A site made of exposed β-strands and the loops beside them poses a mixed chemical problem: methionine, leucine and phenylalanine side chains lie among hydroxyls, amides and charges, and a binder has to cover the first kind without leaving the second buried and unpaired. Here the site belongs to an EfeO-type cupredoxin-like domain-containing protein from a candidate division NC10 bacterium, and the binder is a 115-residue nanobody. All structures and outcomes are computed predictions, untested by experiment.

Target sequence: MRRNWHQGIGIGLAALTVALAVPGEAQRAAGPSGVTHVITIQAGRIEPATLTAKPGDTVVWSNATPWNEAMILFEKGKEVALACVAPVGFFLTASGTYTSGLISPGGVASLCIVEPGTYEYRVNQIRSDKSFLYPGKIVVR

Starting nanobody: QVQLQESGGGLVQPGGSLRLSCAASGSISSFPFLGWYRQPPGKQREWVATIFDDGSTHYADSVKGRFAISRDNAKNTVYLQMNDLKPEDTAVYYCNAFGYYDSSWGQGTQVTVSS

Modelled complex:
């Protein structure tokens, strides 16, 4: 008797692997196989400020501050938006900034960059009395 | 660097309305985020509302349905319409502009809601 995961996984890797796993030509494995990286937003800093990732890795920003809202901003936003899959909490503004919007304390935003490149961003941490801009960088290679 | 100046604060009775204005010294059309914050007496400054450059708006739960943020890019002005005011809305109100390179804050305008 082993109903443990019952269908919860019925989405089933199978659907994705079938779509992407074409035999014969050195096909890459189907589905997400990248590593997840966490960038922690802390009062007064982000850790790490420079992240190296491979194409297809997931990047998660976690707002670990007790009271600050945070926004993540990529100035060359169209370039990032075109290079990005599966964003959670990100959108392209009319002025061309790719942004997470406000991330409340304890909240997260994520994206996956599939194109090699260097992607500069800033985190705006908004305290009750000030806001602070912290530069960050993701190197995808 | 844009300079911001709030106006329109004052004394109002509970249930009343005020409209705050935030005049910018230069173009606001290129700022992706404009917002209002407030600092109640003896408390930290808190977020009230944000308007994005596509016109979409977001509000703190405490003001949803009572406050409306808007922008007029031709006049380089951001507005906060405050309706059904409560004593808890008493604060100095600050406007703010966020961009990739900087953020700018106004000097604040006092709103007092009392009987």
């Amino acid at each position: 008797m082993r109903r443990n995961w019952h269908q919860g996984i019925g989405i089933g890797l199978a659907a994705l692997t079938v779509a992407l796993a074409v035999p014969g030509e050195a096909q890459r494995a189907a589905g997400p196989s990248g590593v997840t990286h966490v960038i922690t937003i802390q009062a007064g800093r982000i850790e790490p400020a420079t992240l190296t990732a491979k194409p297809g890795d997931t990047v998660v920003w976690s707002n670990a501050t007790p009271w600050n809202e945070a926004m993540i901003l990529f100035e060359k936003g169209k370039e990032v938006a075109l290079a990005c899959v599966a964003p959670v909490g990100f959108f392209l503004t009319a002025s061309g900034t790719y942004t997470s919007g406000l991330i409340s304390p304890g909240g997260v935003a994520s994206l996956c960059i599939v194109e090699p490149g260097t992607y500069e961003y800033r985190v705006n941490q908004i305290r009750s009395d000030k806001s602070f801009l912290y530069p960050g960088k993701i190197v995808v290679r | 660097q844009v300079q911001l100046q709030e106006s329109g604060g004052g004394l109002v009775q509970p249930g009343g309305s005020l409209r705050l204005s935030c005049a910018a010294s230069g173009s606001i059309s290129s700022f992706p985020f404009l917002g209002w914050y407030r600092q109640p007496p003896g408390k930290q400054r808190e977020w009230v509302a944000t308007i994005f450059d596509d016109g979409s708006t977001h509000y703190a739960d405490s003001v949803k349905g009572r406050f409306a943020i808007s922008r007029d890019n031709a006049k380089n002005t951001v507005y906060l319409q405050m309706n059904d005011l409560k004593p808890e809305d008493t604060a100095v109100y600050y406007c703010n502009a966020f961009g990739y390179y900087d953020s700018s804050w106004g000097q604040g305008t006092q709103v007092t809601v009392s009987s």

Residues are numbered sequentially along each chain, not by an antibody scheme. Every replacement is in the nanobody, and each variant is made from and compared with the parent, the best design up to that point.

## Variant 1: Tyr100→Arg

Tyr100→Arg, in CDR3, gives a poorer predicted binder. The parent's tyrosine lies against target Leu73, Phe74, Glu75, Tyr121 and Arg122, and its backbone hydrogen-bonds to Arg122. The variant cannot be placed reliably on the target, so its contacts are unknown. Losing the ring is a plausible cause, perhaps compounded by a positive charge near target Arg122.

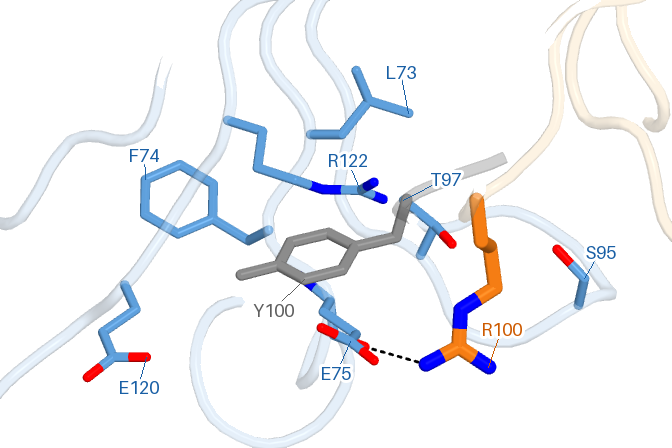
Tyr100→Arg, with the old side chain in gray, the new one in orange and target residues, including Leu73, Glu75 and Arg122, in blue. Dashes in these pictures mark polar contacts in a single prediction; a bond that most other predictions lack is treated as absent in the text.

## Variant 2: Tyr100→Val

With Tyr100→Val, predicted affinity is lower. Again no dependable binding geometry emerges. Valine is uncharged, so repulsion cannot account for both results; more likely, this short side chain cannot span the two target strands that tyrosine touches.

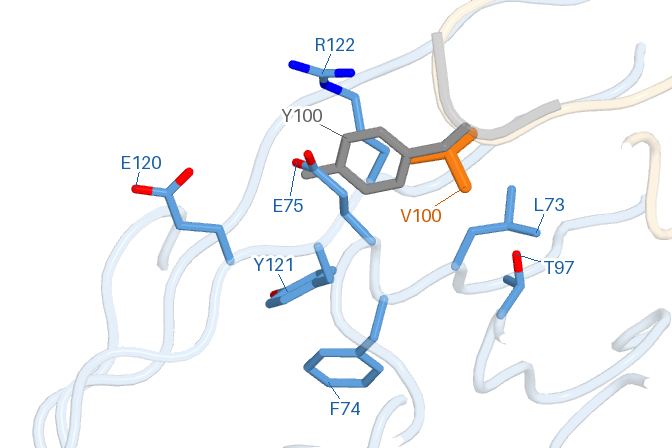
Tyr100→Val beside target Leu73, Phe74, Tyr121 and Arg122.

## Variant 3: Asp53→Arg

Asp53→Arg, in CDR2, is predicted to be strongly deleterious. Aspartate sits against a target loop, hydrogen-bonding to the backbone of Ala94 and Ser95 and to the Ser95 side chain. A compact carboxylate is well suited to accepting bonds from backbone amides and hydroxyls. Arginine is a long donor and probably cannot substitute, though the variant's placement is too uncertain to show this.

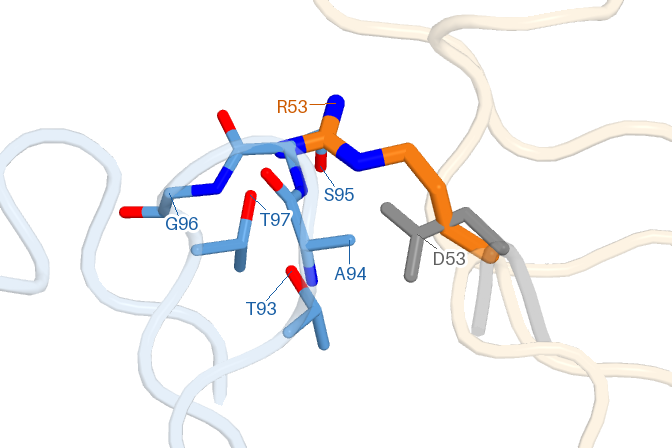
Asp53→Arg, overlaid on the parent's pose, with the target segment from Thr93 to Thr97.

## Variant 4: Phe33→Asp

The CDR1 replacement Phe33→Asp is expected to make a much weaker binder. In the parent, the phenyl ring rests on target Met71 and Thr99; the variant yields no trustworthy complex. Aspartate presumably removes the nonpolar cover from the methionine and brings a charge that is costly to bury there.

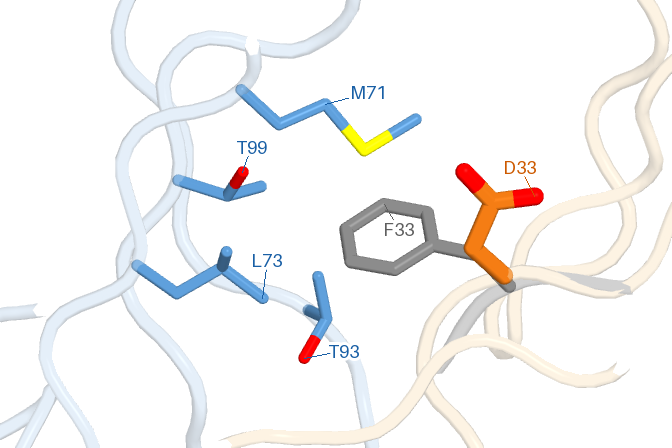
Phe33→Asp, superimposed on the parent's pose, near target Met71, Leu73 and Thr99.

## Variant 5: Tyr100→Leu

The Tyr100→Leu variant is predicted to bind more weakly, so the starting design remains the parent. How the variant sits on the target is unresolved. Leucine is longer than valine and still does not stand in for tyrosine, which suggests that hydrophobicity alone is not enough between target Leu73 and Arg122.

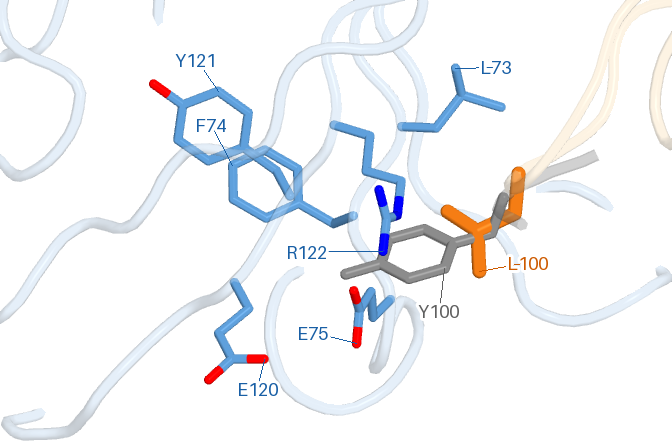
Tyr100→Leu with target Leu73, Glu75, Tyr121 and Arg122.

## Variant 6: Thr50→Asn

Thr50→Asn, in CDR2, gives a far better predicted binder and becomes the parent. Threonine makes no consistent target contact, and asparagine only grazes target Leu102. Nearby, binder Phe33 gains contact with target Leu102 and loses it with Thr99. The amide may alter how neighbouring binder side chains settle, but these modest shifts do not explain so large a gain.

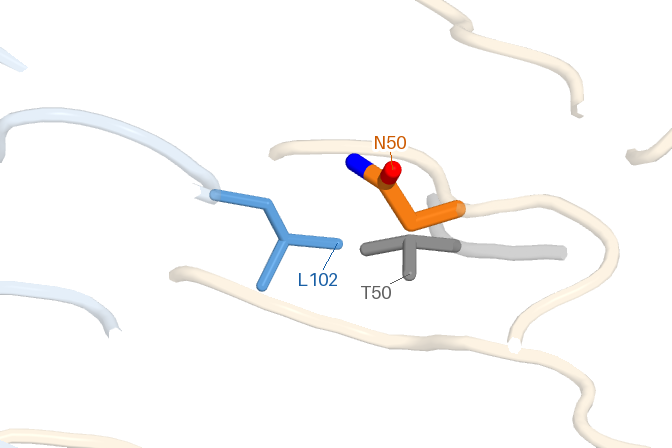
Thr50→Asn next to target Leu102.

## Variant 7: Asp53→Gly

Predicted affinity is lower when Asp53→Gly is made in the Asn50 parent. Here aspartate hydrogen-bonds to target Thr93 and Ser95 and to the backbone of Ala94 and Ser95, whereas glycine merely brushes Thr93 and Ala94. Elsewhere, the backbone of binder Ser30 gains a bond to target Ser95, binder Ser103 bonds to target Asn124, and binder Tyr101 settles against target Glu75. These additions apparently do not make up for the carboxylate's network.

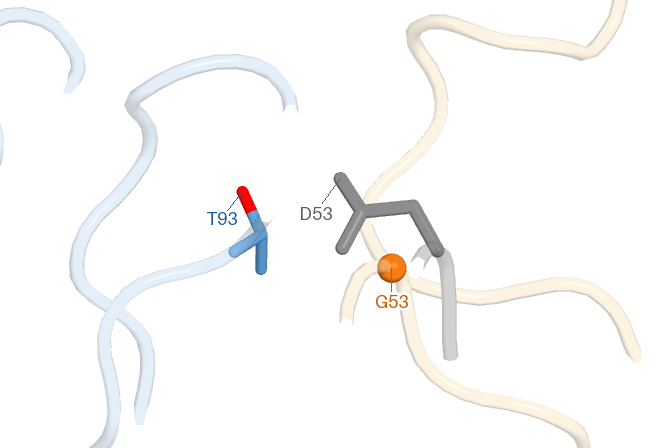
Asp53→Gly near target Thr93, with the parent laid onto the variant's pose.

## Variant 8: Ser103→Asp

Ser103→Asp, in CDR3, is predicted to be deleterious. Both serine and aspartate hydrogen-bond to target Ser131, so the contacts leave the loss unexplained. One possibility is that the carboxylate pays more to shed its water and gains no extra partner in return.

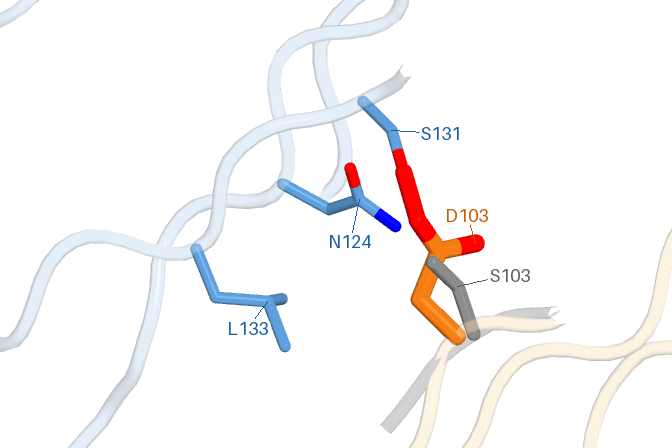
Ser103→Asp among target Asn124, Ser131 and Leu133.

## Variant 9: Tyr100→Ile

With Tyr100→Ile, the nanobody is expected to be a much weaker binder. The parent's tyrosine still reaches from target Leu73, Phe74 and Glu75 across to Tyr121 and Arg122, while the variant has no reliable docked position. Three aliphatic side chains and arginine have now fallen short, pointing to a need for tyrosine's broad, flat shape. None of them separates the role of its ring from that of its hydroxyl.

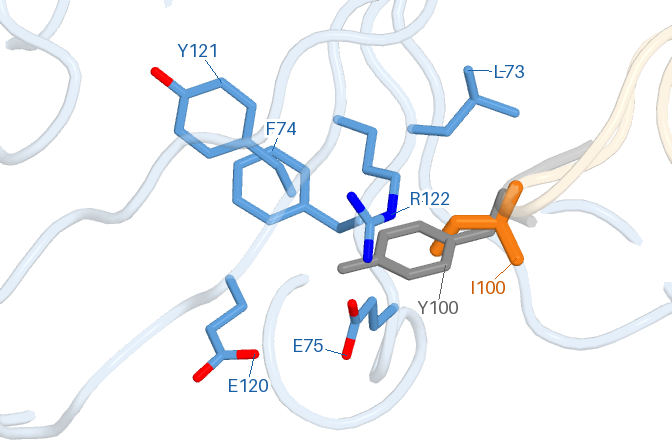
Tyr100→Ile alongside target Leu73, Phe74, Glu75 and Arg122.

## Variant 10: Phe98→Leu

Phe98→Leu, in CDR3, is predicted to be beneficial and is carried forward with Asn50. Phenylalanine touches target Met71, Leu73 and Asn124. Leucine keeps Met71 and Asn124 but exchanges Leu73 for Ile126, and binder Tyr101 gains packing against target Glu75. The smaller side chain may fit this patch of the sheet more comfortably while still keeping it covered with hydrocarbon.

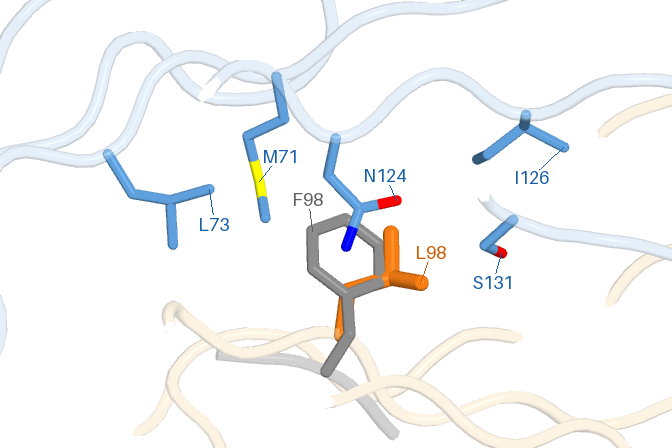
Phe98→Leu over target Met71, Leu73, Asn124 and Ile126.

## Variant 11: Asp53→Gln

Asp53→Gln makes a far poorer predicted binder. Glutamine remains engaged, hydrogen-bonding to target Thr93 and Ser95 and to the Ser95 backbone, but it loses aspartate's packing and backbone bond with target Ala94. Its extra methylene and missing charge probably suit the loop less well. Together with arginine and glycine, it suggests that this position needs a short, charged acceptor, and that simply forming hydrogen bonds is insufficient.

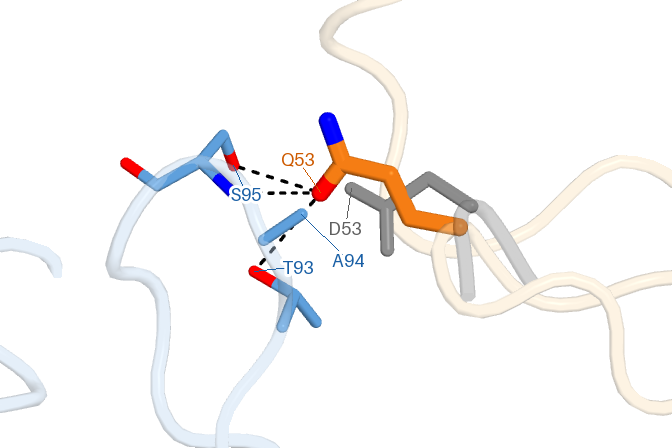
Asp53→Gln at target Thr93, Ala94 and Ser95.

## Variant 12: Phe52→Trp

The CDR2 variant Phe52→Trp is predicted to bind more tightly and takes over as parent. Phenylalanine lies on target Phe91 and Gly101; tryptophan keeps both and extends to Met71 and Thr99. A hydrogen bond also appears between binder framework Tyr37 and target Glu69. The larger indole probably helps by covering the surface between target Phe91 and Met71, with the glycine leaving room for a wide ring.

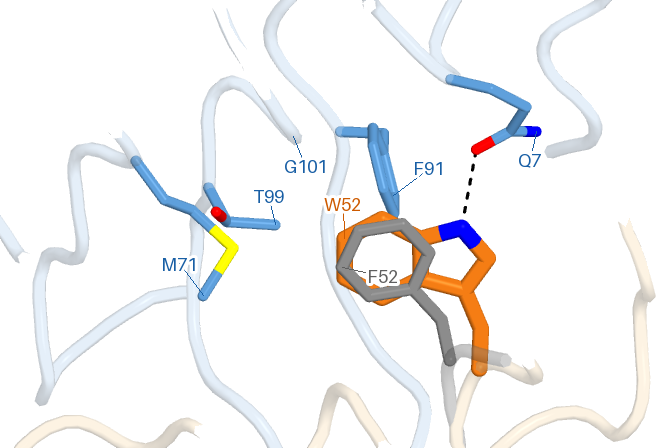
Phe52→Trp with target Met71, Phe91, Thr99 and Gly101.

## Variant 13: Asp54→Pro

Asp54→Pro, also in CDR2, lowers predicted affinity. Aspartate hardly reaches target Ala94, whereas proline rests against it, and binder Pro32 gains contact with target Thr97. However, binder Asp53 loses its hydrogen bond to target Thr93. Proline restricts the backbone and removes an amide hydrogen, so it may distort the turn that presents Asp53 enough to outweigh the added packing.

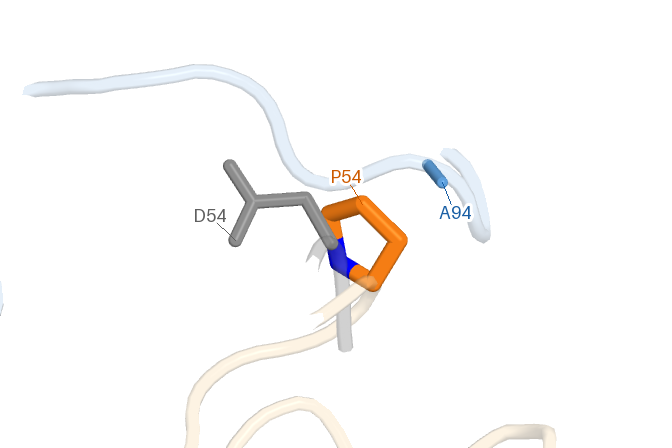
Asp54→Pro beside target Ala94.

## Variant 14: His58→Asn

His58→Asn is predicted to be neutral, and the parent keeps histidine. Neither side chain makes a lasting target contact from this CDR2 position, which is consistent with the unchanged result.

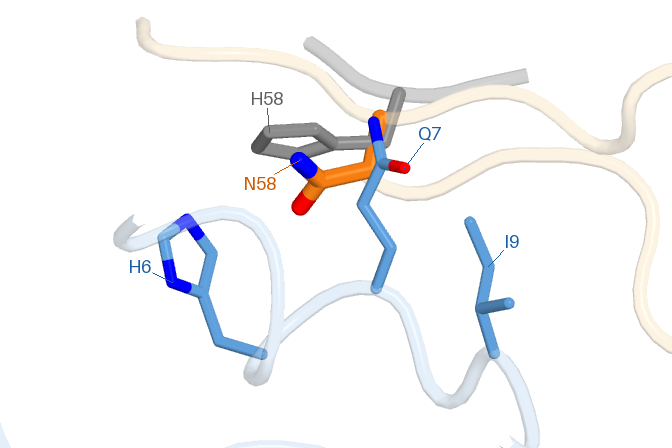
His58→Asn, shown with target His6, Gln7 and Ile9.

## Variant 15: Leu98→Ile

Predicted affinity is about the same with Leu98→Ile, so leucine stays. Isoleucine retains target Met71, Asn124 and Ile126 and adds Leu73. Meanwhile, binder Ser103 switches its hydrogen bond from target Ser131 to Asn124, and binder Asp53 loses both bonding and packing with target Thr93. The gains and losses may cancel, and the patch seems to accept either isomer.

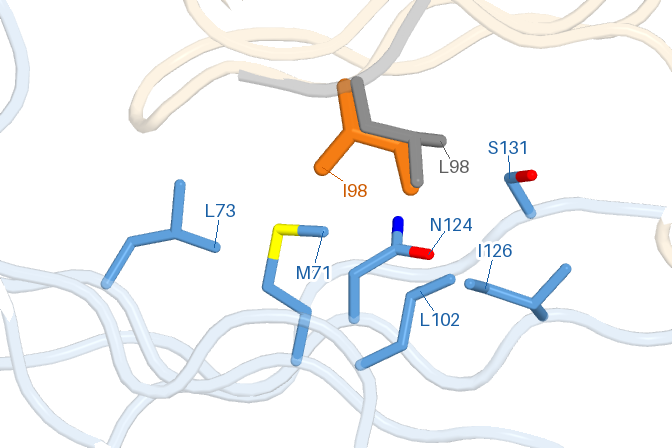
Leu98→Ile among target Met71, Leu73, Asn124 and Ile126.

## Variant 16: Pro32→Lys

Pro32→Lys, in CDR1, is expected to bind about as well as the parent and is not adopted. Proline touches target Thr93, while lysine lies against Leu73 and Thr97. Binder Asp53 shifts along the target loop, giving up packing with Thr93 and Ala94 and its bond to the Ala94 backbone. In exchange it bonds to Thr97, packs against Ser95 and bonds to that serine through its own backbone. The two arrangements appear roughly equivalent.

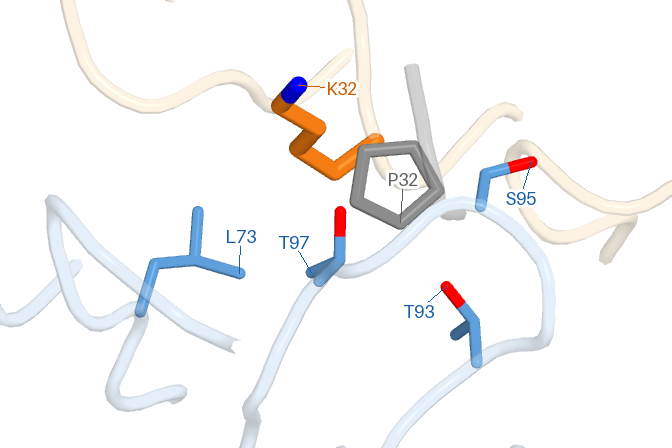
Pro32→Lys near target Leu73, Thr93, Ser95 and Thr97.

## Variant 17: Pro32→Leu

The Pro32→Leu variant is predicted to bind far more weakly. Like lysine, leucine trades target Thr93 for Leu73 and Thr97, so neither that move nor the loss of proline explains the drop by itself. Here CDR3 also changes: binder Tyr100 loses target Tyr121 and binder Ser103 loses its bond to target Ser131, although binder Tyr101 gains contact with target Arg122. Branched leucine may crowd CDR3 where flexible lysine can bend away.

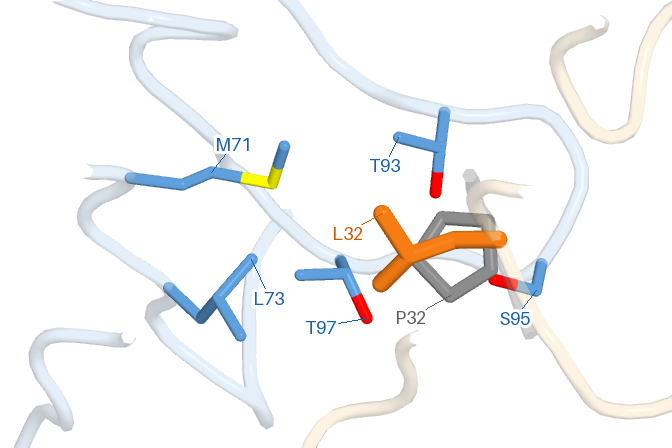
Pro32→Leu with target Met71, Leu73, Thr93 and Thr97.

## The resulting design

The best design is variant 12, which carries Thr50→Asn, Phe98→Leu and Phe52→Trp. It is a far better predicted binder than the starting nanobody, and its interface is modelled with confidence.

Final sequence: QVQLQESGGGLVQPGGSLRLSCAASGSISSFPFLGWYRQPPGKQREWVANIWDDGSTHYADSVKGRFAISRDNAKNTVYLQMNDLKPEDTAVYYCNALGYYDSSWGQGTQVTVSS

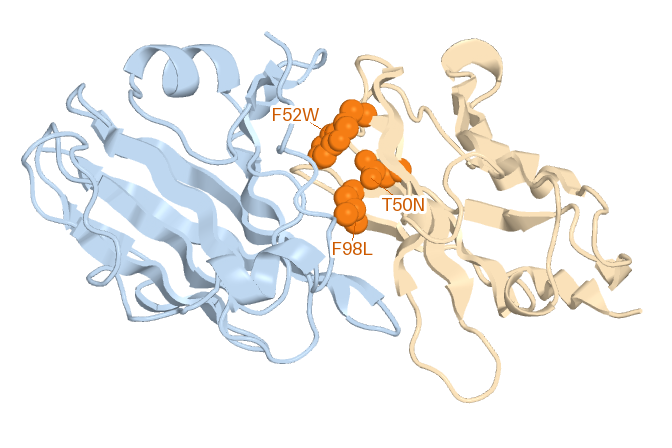
The whole final complex, with the target in pale blue, the binder in pale orange and the side chains that differ from the start as orange spheres.

## What this target wants

The predictions favor nonpolar cover around target Met71, sized to each binder position: a large indole at 52, phenylalanine at 33, and a medium aliphatic side chain, leucine or isoleucine, at 98. They also favor asparagine over threonine at binder position 50, although it scarcely meets the target.

Two binder residues appear to anchor this patch, and each outperforms every replacement tried. Asp53 supplies a short carboxylate to target Thr93, Ala94 and Ser95, while Tyr100 bridges the target strands bearing Leu73 and Arg122. Binder position 103 does better with serine than aspartate opposite target Ser131. Further modelled contacts, whose importance is untested, join binder Tyr37, Gln44, Arg45 and Tyr101 to target Glu69, Trp67, Ser128 and Glu75 respectively, and binder Trp105 to target Ile126, Lys130 and Ser131.

In the binder, the predictions argue against aspartate at 33 or 103, arginine or aliphatic side chains at 100, lengthening or removing the side chain at 53, proline at 54, and leucine at 32, where lysine is tolerated.